# Stepwise substitutions in a nanobody against NrtS

The target is the nitrate/nitrite transporter NrtS from Kordiimonas.

Target sequence: MDKGDHDPSVWELLTARATVRRATRVGLIVGTVLVTINQWEAVSGDAPFDVLKVILTYMVPYCVSSYSAVMAYLEFNKPNTD

Starting nanobody, numbered sequentially along the chain: DVQLVESGGGLVQPGGSLRLSCAASGRTSDIYAMGWFRQAPGKAREFVVAIFDSGMIVDAVSLEGRFTISRDNAKNTVYLQINSLRPEDTAVYYCASRAAYIDEDSGEPRDERYWGQGTLVTVSS

This is the structural model for those sequences.
Amino acid sequence: MDKGDHDPSVWELLTARATVRRATRVGLIVGTVLVTINQWEAVSGDAPFDVLKVILTYMVPYCVSSYSAVMAYLEFNKPNTD
Amino acid sequence: DVQLVESGGGLVQPGGSLRLSCAASGRTSDIYAMGWFRQAPGKAREFVVAIFDSGMIVDAVSLEGRFTISRDNAKNTVYLQINSLRPEDTAVYYCASRAAYIDEDSGEPRDERYWGQGTLVTVSS
């Protein structure tokens, strides 16, 4: 980050449109695949869903994608190597 | 080295649209990310948006999604589409790129950010 540049907060990066759009898409795709695999009995109707695990199964990939956006920003704005 | 040349700036009316271009030349194979900053008169330069080789895009929340970045890898050119222009979008827009390489003389890894000259966008009120 060059001296004098405005530096967005982590919250701003997490709520930016590209971040939210990507994290939502990744969370839905990965989360749905994992729920299908890990809770197949609930998907097929043989057992009830484990609601807490479903929530976490969607939240984790969303958070990973959001973290990736913060890391990408830092990578783009890091100081030059000497 | 990497050279960046911006184009497409000019005077536009509020509510209009503008497309900025940034063409990279030189050691373009070492570039892994390109993006845009802007600096309004009397304000600090601020990050707008960046796109990585992976296709990952990072943008700033203050832009409300009105700025869209795209890339033409065949020509090492990135574009910034600015829609619904407002007078507060008046600024000099700078292209930036990051390139990573191994310094042939020292063998040390290098990672550097390069800047263009800037292109002025004026949105008349």
């Amino acid at each position: 980050m060059d001296k004098g540049d405005h530096d967005p907060s982590v919250w701003e990066l997490l709520t930016a449109r590209a971040t939210v759009r990507r994290a939502t898409r990744v969370g839905l795709i990965v989360g749905t695949v994992l729920v299908t695999i890990n809770q197949w009995e609930a998907v097929s109707g043989d057992a009830p869903f484990d609601v807490l695990k479903v929530i976490l199964t969607y939240m984790v990939p969303y958070c990973v994608s959001s973290y990736s956006a913060v890391m990408a920003y830092l990578e783009f704005n890091k100081p030059n190597t000497d | 080295d990497v050279q960046l040349v911006e184009s497409g700036g000019g005077l536009v009316q509020p509510g209009g649209s503008l497309r900025l271009s940034c063409a990279a030349s030189g050691r373009t194979s070492d570039i892994y990310a390109m993006g845009w900053f802007r600096q309004a008169p009397g304000k600090a330069r601020e990050f707008v948006v960046a796109i990585f080789d992976s296709g990952m895009i990072v943008d700033a929340v203050s832009l409300e999604g009105r700025f869209t970045i795209s890339r033409d890898n065949a020509k090492n050119t990135v574009y910034l589409q600015i829609n619904s222009l407002r007078p507060e979008d008046t600024a000099v827009y700078y292209c930036a790129s990051r390139a990573a390489y191994i310094d042939e003389d020292s063998g040390e890894p290098r990672d550097e950010r390069y800047w263009g000259q800037g292109t002025l966008v004026t949105v008349s009120s």

Every structure and effect described here is a computed prediction, with no binding measurements behind it.

## Step 1: P to Y at position 109, R to Q at position 113

In the nanobody's CDR3, P109 grazes target T81. R113 forms a salt bridge with target D2 and hydrogen bonds with N77 and the F76 backbone, while its own backbone bonds to N80.

The pair is predicted to be beneficial and becomes the template for further substitutions. Y109 rests against T81, and Q113 keeps the F76 and N80 bonds but loses the others. Elsewhere, nanobody F52 reaches target F76, and nanobody G65 bonds to target R17. Added packing may outweigh the lost salt bridge, though neither substitution can be credited alone.

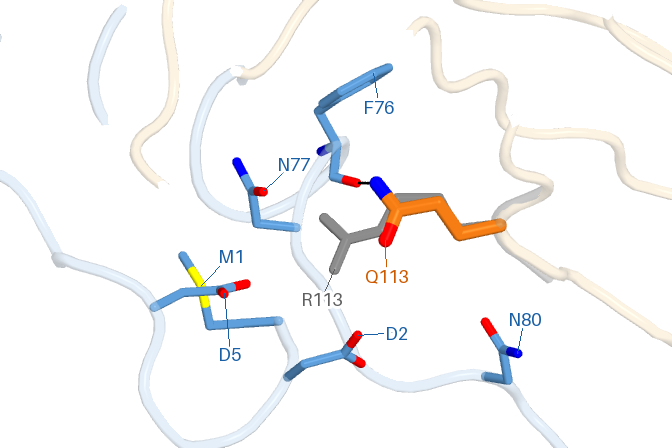
R to Q at position 113 near target D2, F76, N77 and N80, with the old side chain gray, the new orange and target residues blue. In every panel, a dashed line is a polar contact in that particular model; the text goes by what most predictions agree on, which may be fewer bonds.

## Step 2: R to E at position 110, E to K at position 112

In CDR3, R110 forms a salt bridge with target D82, while E112 touches target N80 and lies near the like-charged D82.

The predicted effect is neutral, so the template stays. E110 hydrogen-bonds to target T81, and K112 still touches N80. Losing a salt bridge and relieving a repulsion may roughly cancel.

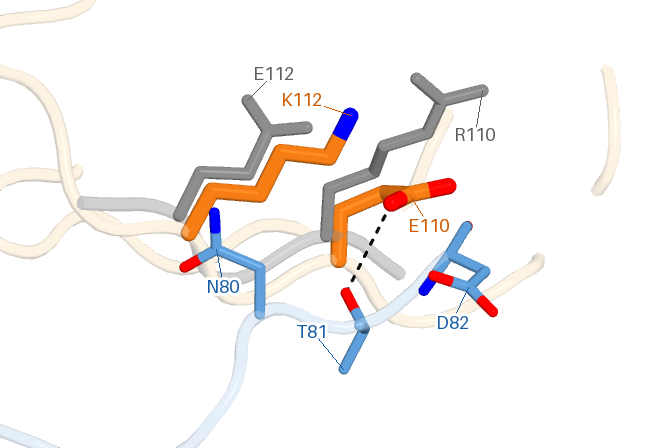
R to E at position 110 and E to K at position 112, with target N80, T81 and D82.

## Step 3: R to K at position 98

R98 in CDR3 lies against target F76 and K78 and hydrogen-bonds to their backbones.

This is predicted to be very harmful, and the model cannot place the nanobody reliably. Lysine keeps the charge, so arginine's longer reach and branched hydrogen-bonding tip probably matter.

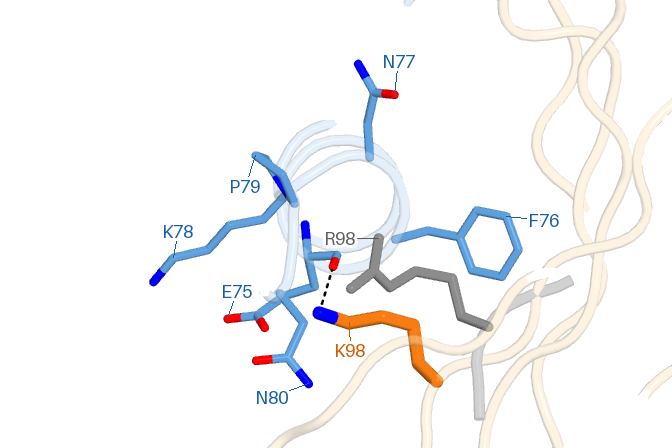
R to K at position 98, with target E75 through N80.

## Step 4: R to N at position 98, Y to N at position 109

In the template's CDR3, R98 holds the target backbone at F76 and K78, and Y109 leans on target T81.

The result is predicted to be strongly deleterious, leaving no dependable complex. Asparagine is probably too short to replace R98, although the lost tyrosine may contribute.

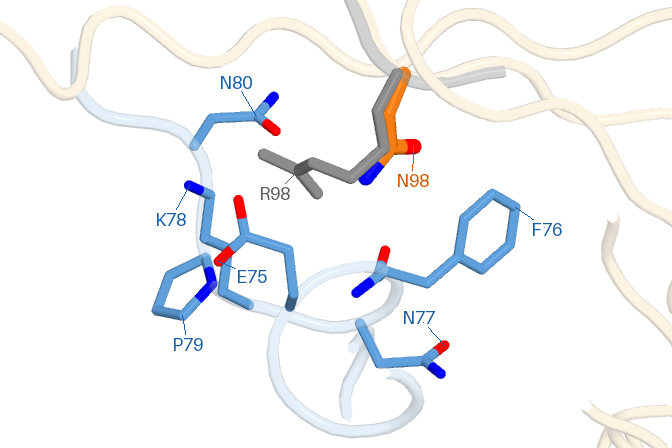
R to N at position 98, overlaid on the template's pose near target F76 and K78.

## Step 5: M to G at position 56

M56 in CDR2 nestles among target R22, S68, A69 and A72.

Glycine is predicted to be very harmful, and the binding arrangement becomes uncertain. Removing the side chain likely leaves a gap against these helical residues and loosens the loop.

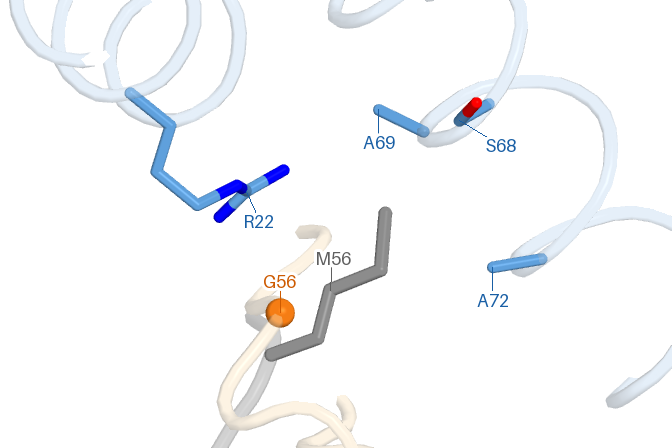
M to G at position 56, with target R22, S68, A69 and A72.

## Step 6: G to H at position 35

G35 in CDR1 only brushes target F76.

A severely deleterious effect is predicted, with no convincing docking. Glycine may leave room for F76 that a histidine ring would take away.

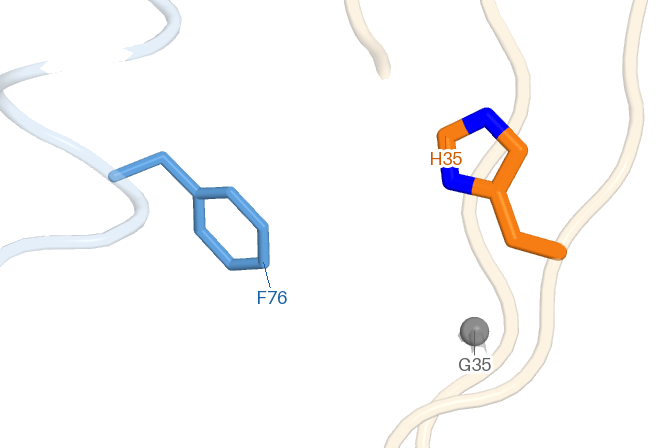
G to H at position 35, with target F76.

## Step 7: I to N at position 57

I57 in CDR2 touches target A18, and its backbone hydrogen-bonds to target R22.

The substitution is predicted to be harmful. N57 retains the backbone bond but loses A18, and the bond between nanobody G65 and target R17 also disappears. A polar amide is probably a poor partner for alanine's methyl group.

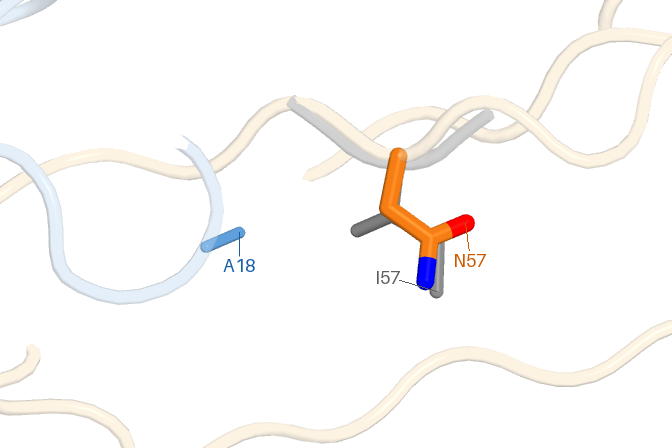
I to N at position 57, with target A18.

## Step 8: V to Y at position 58, D to S at position 59, R to T at position 98

In CDR2, V58 skims target L13, A69, A72 and Y73, and D59 contacts target A18 and bonds to its backbone. R98 in CDR3 engages target F76 and K78.

Together these are predicted to be highly deleterious, and no trustworthy complex emerges. Losing R98 could suffice, as step 3 suggests, so little is learned about the other positions.

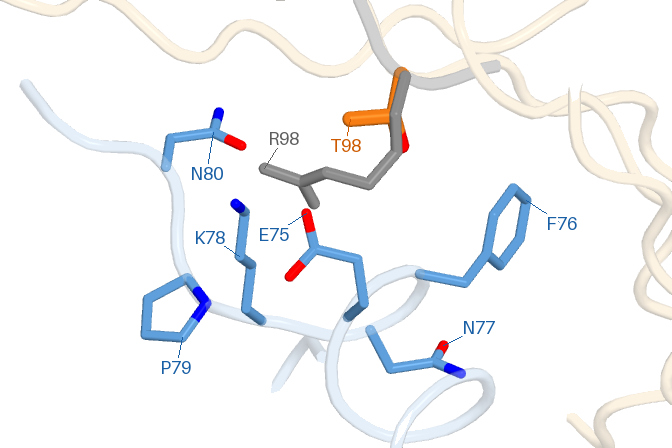
R to T at position 98, overlaid on the template's pose near target F76 and K78.

## Step 9: A to L at position 33, E to A at position 112

A33 in CDR1 sits against target F76. E112 in CDR3 touches target N80, close to D82.

The combination is predicted to be very harmful, with the nanobody's placement unresolved. Leucine may crowd F76, or alanine may be too short to reach N80.

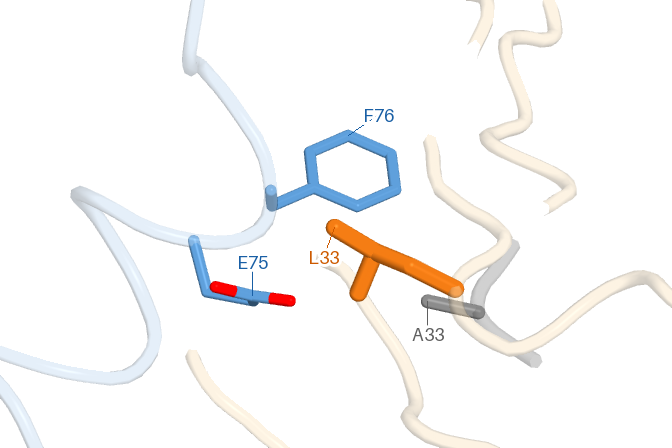
A to L at position 33, overlaid on the template's pose near target E75 and F76.

## Step 10: M to Q at position 56

The template's M56 fills the space between CDR2 and target R22, S68, A69 and A72.

Glutamine is predicted to be helpful, and this design becomes the template. Q56 gives up the alanine contacts, stays against R22 and hydrogen-bonds to S68. It likely suits this partly polar site by combining methionine's reach with an amide tip.

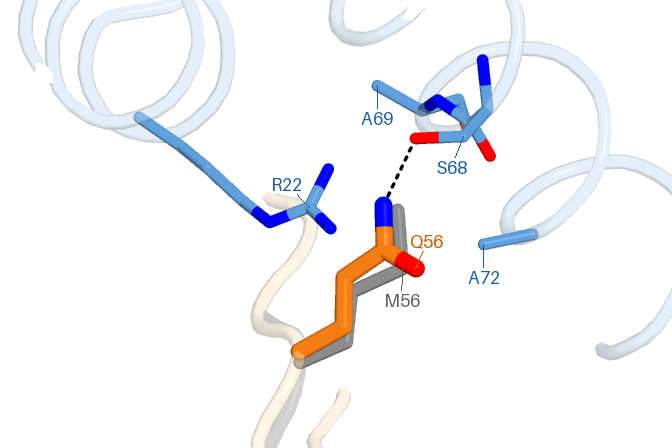
M to Q at position 56, with target R22, S68, A69 and A72.

## Step 11: Q to D at position 56, E to R at position 112

Q56 in CDR2 contacts target R22 and S68, and E112 in CDR3 touches target N80.

The prediction is strongly deleterious. R112 still touches N80, but D56 has no lasting contact with the target. Aspartate's short reach is the likelier cause, despite a charge that might seem to suit R22.

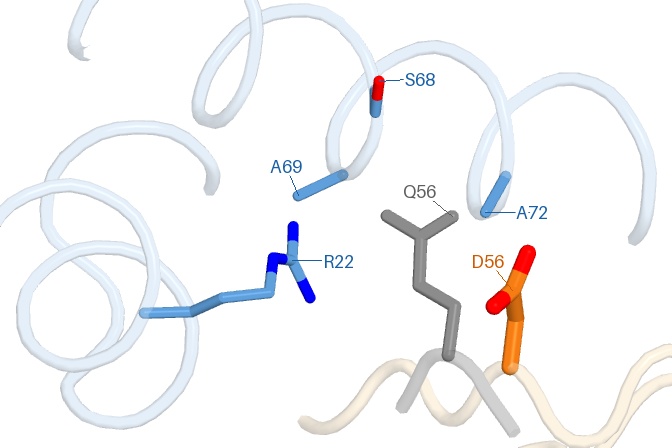
Q to D at position 56, with target R22, S68, A69 and A72.

## Step 12: V to A at position 58, D to E at position 111

V58 in CDR2 meets target Y73. D111 in CDR3 forms a salt bridge with target K78 and backbone hydrogen bonds with T81, near the like-charged E75.

Though conservative, the pair is predicted to be very harmful and yields no reliable docking. Alanine may lose hydrophobic contact, or the longer glutamate may disturb the geometry around K78.

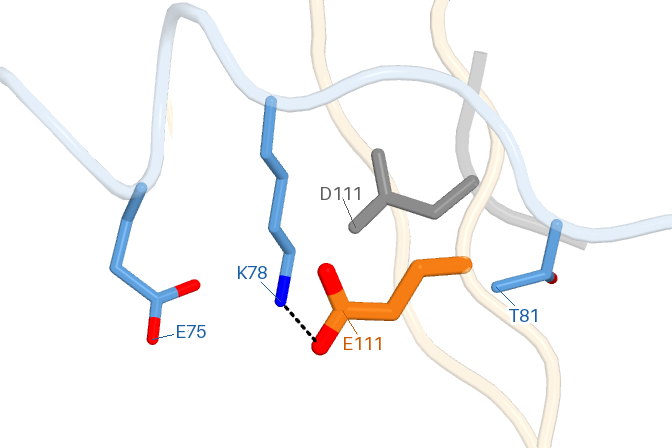
D to E at position 111, with target E75, K78 and T81.

## Step 13: Y to G at position 32, A to V at position 50, E to R at position 112

Y32 in CDR1 lies against target E75 and hydrogen-bonds to it. A50 in CDR2 touches target F76, and E112 in CDR3 touches target N80.

This set is predicted to be beneficial and becomes the template. G32 makes no steady contact, V50 stays against F76, and R112 adds a salt bridge to target D82. Nearby contacts shift, with nanobody V58 moving from target Y73 to A69 and nanobody D59 gaining a bond to the target's R17 backbone. The salt bridge and valine's extra bulk may both help, but their effects cannot be separated.

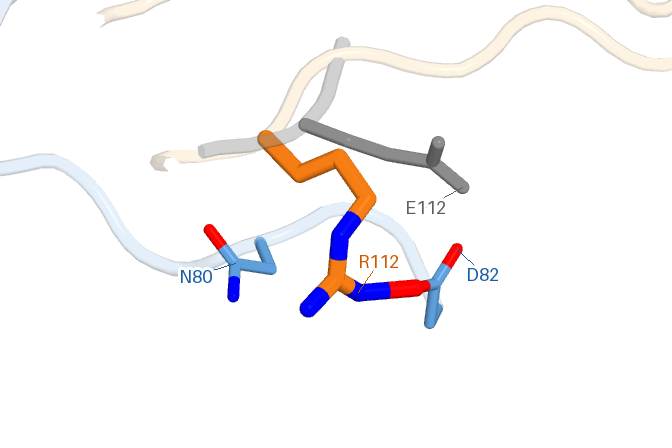
E to R at position 112, with target N80 and D82.

## Step 14: R to L at position 112

R112 in CDR3 lies along target N80 and pairs with D82.

Leucine is predicted to be severely harmful, leaving the complex ill defined. It cannot form the salt bridge and probably suits this polar tail poorly.

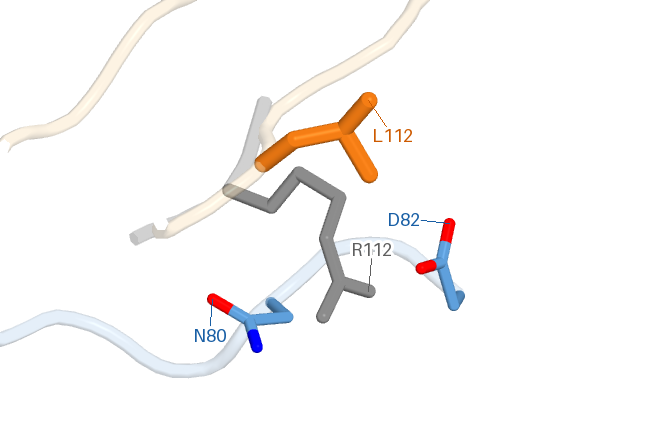
R to L at position 112, overlaid on the template's pose near target N80 and D82.

## Step 15: F to R at position 52, D to Q at position 111

F52 in CDR2 rests on target A72 and F76, while D111 in CDR3 engages target K78 and T81.

A strongly deleterious outcome is predicted, without a credible binding arrangement. Either burying a charge in a hydrophobic patch or losing the K78 salt bridge could be responsible.

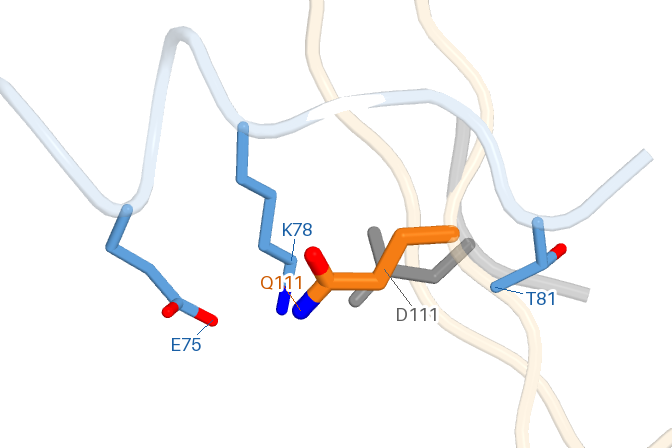
D to Q at position 111, overlaid on the template's pose near target E75, K78 and T81.

## Step 16: I to V at position 57

I57 in CDR2 sits against target A18.

Valine is predicted to be harmless but no improvement, so the template keeps isoleucine. V57 preserves the contact that asparagine lost, suggesting that hydrophobic character matters more here than exact size.

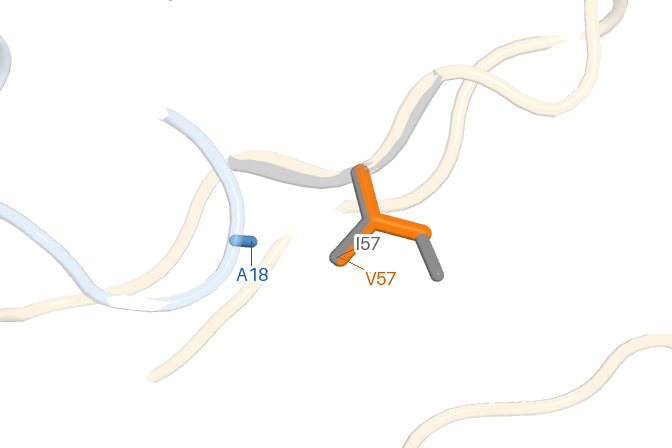
I to V at position 57, with target A18.

## Step 17: F to Y at position 52, D to T at position 59, R to Y at position 98

In CDR2, F52 contacts target A72 and F76, and D59 bonds to the target backbone at R17 and A18. R98 in CDR3 bonds to the target backbone at F76, K78 and P79.

These are predicted to be very harmful, and the model settles on no clear complex. Replacing R98 is again a plausible cause, masking any effect of the others.

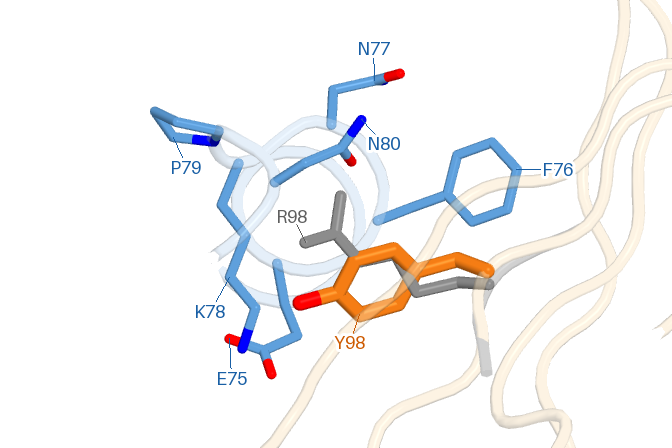
R to Y at position 98, overlaid on the template's pose near target F76, K78 and P79.

## The final design

The best design comes from step 13 and carries G32, V50, Q56, Y109, R112 and Q113. It is predicted to be far better than the start, with moderate confidence in its interface.

Final sequence: DVQLVESGGGLVQPGGSLRLSCAASGRTSDIGAMGWFRQAPGKAREFVVVIFDSGQIVDAVSLEGRFTISRDNAKNTVYLQINSLRPEDTAVYYCASRAAYIDEDSGEYRDRQYWGQGTLVTVSS

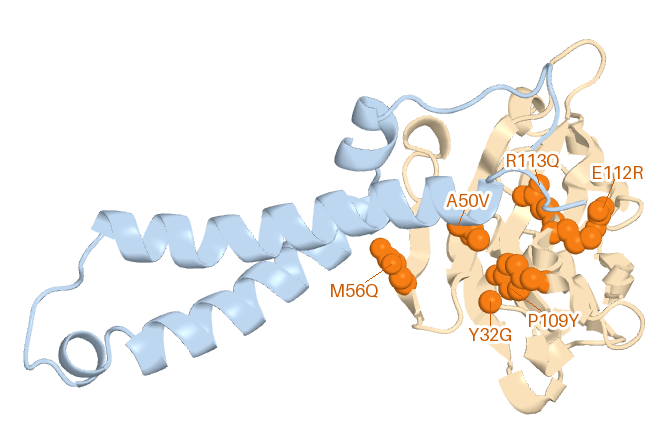
The final complex, with the target pale blue, the nanobody pale orange and side chains that differ from the start as orange spheres.

## What the predictions favor

Target F76 is central, surrounded by nanobody A33, F37, V50, F52 and R98. The predictions favor hydrophobic packing here, glycine at position 35, and arginine at 98 to bond to the target backbone.

In CDR2, they favor a long, uncharged side chain at position 56, preferably glutamine for target S68, and isoleucine or valine at 57 against target A18.

Along the target's tail, they favor complementary charges, with nanobody D111 facing K78 and R112 facing D82, though position 111 was only changed alongside others. Framework R45, never varied, pairs with target D2 and D5.

The changes to avoid are replacing R98, even with lysine, adding bulk at position 35, shortening the side chain at 56, and placing asparagine at 57 or leucine at 112.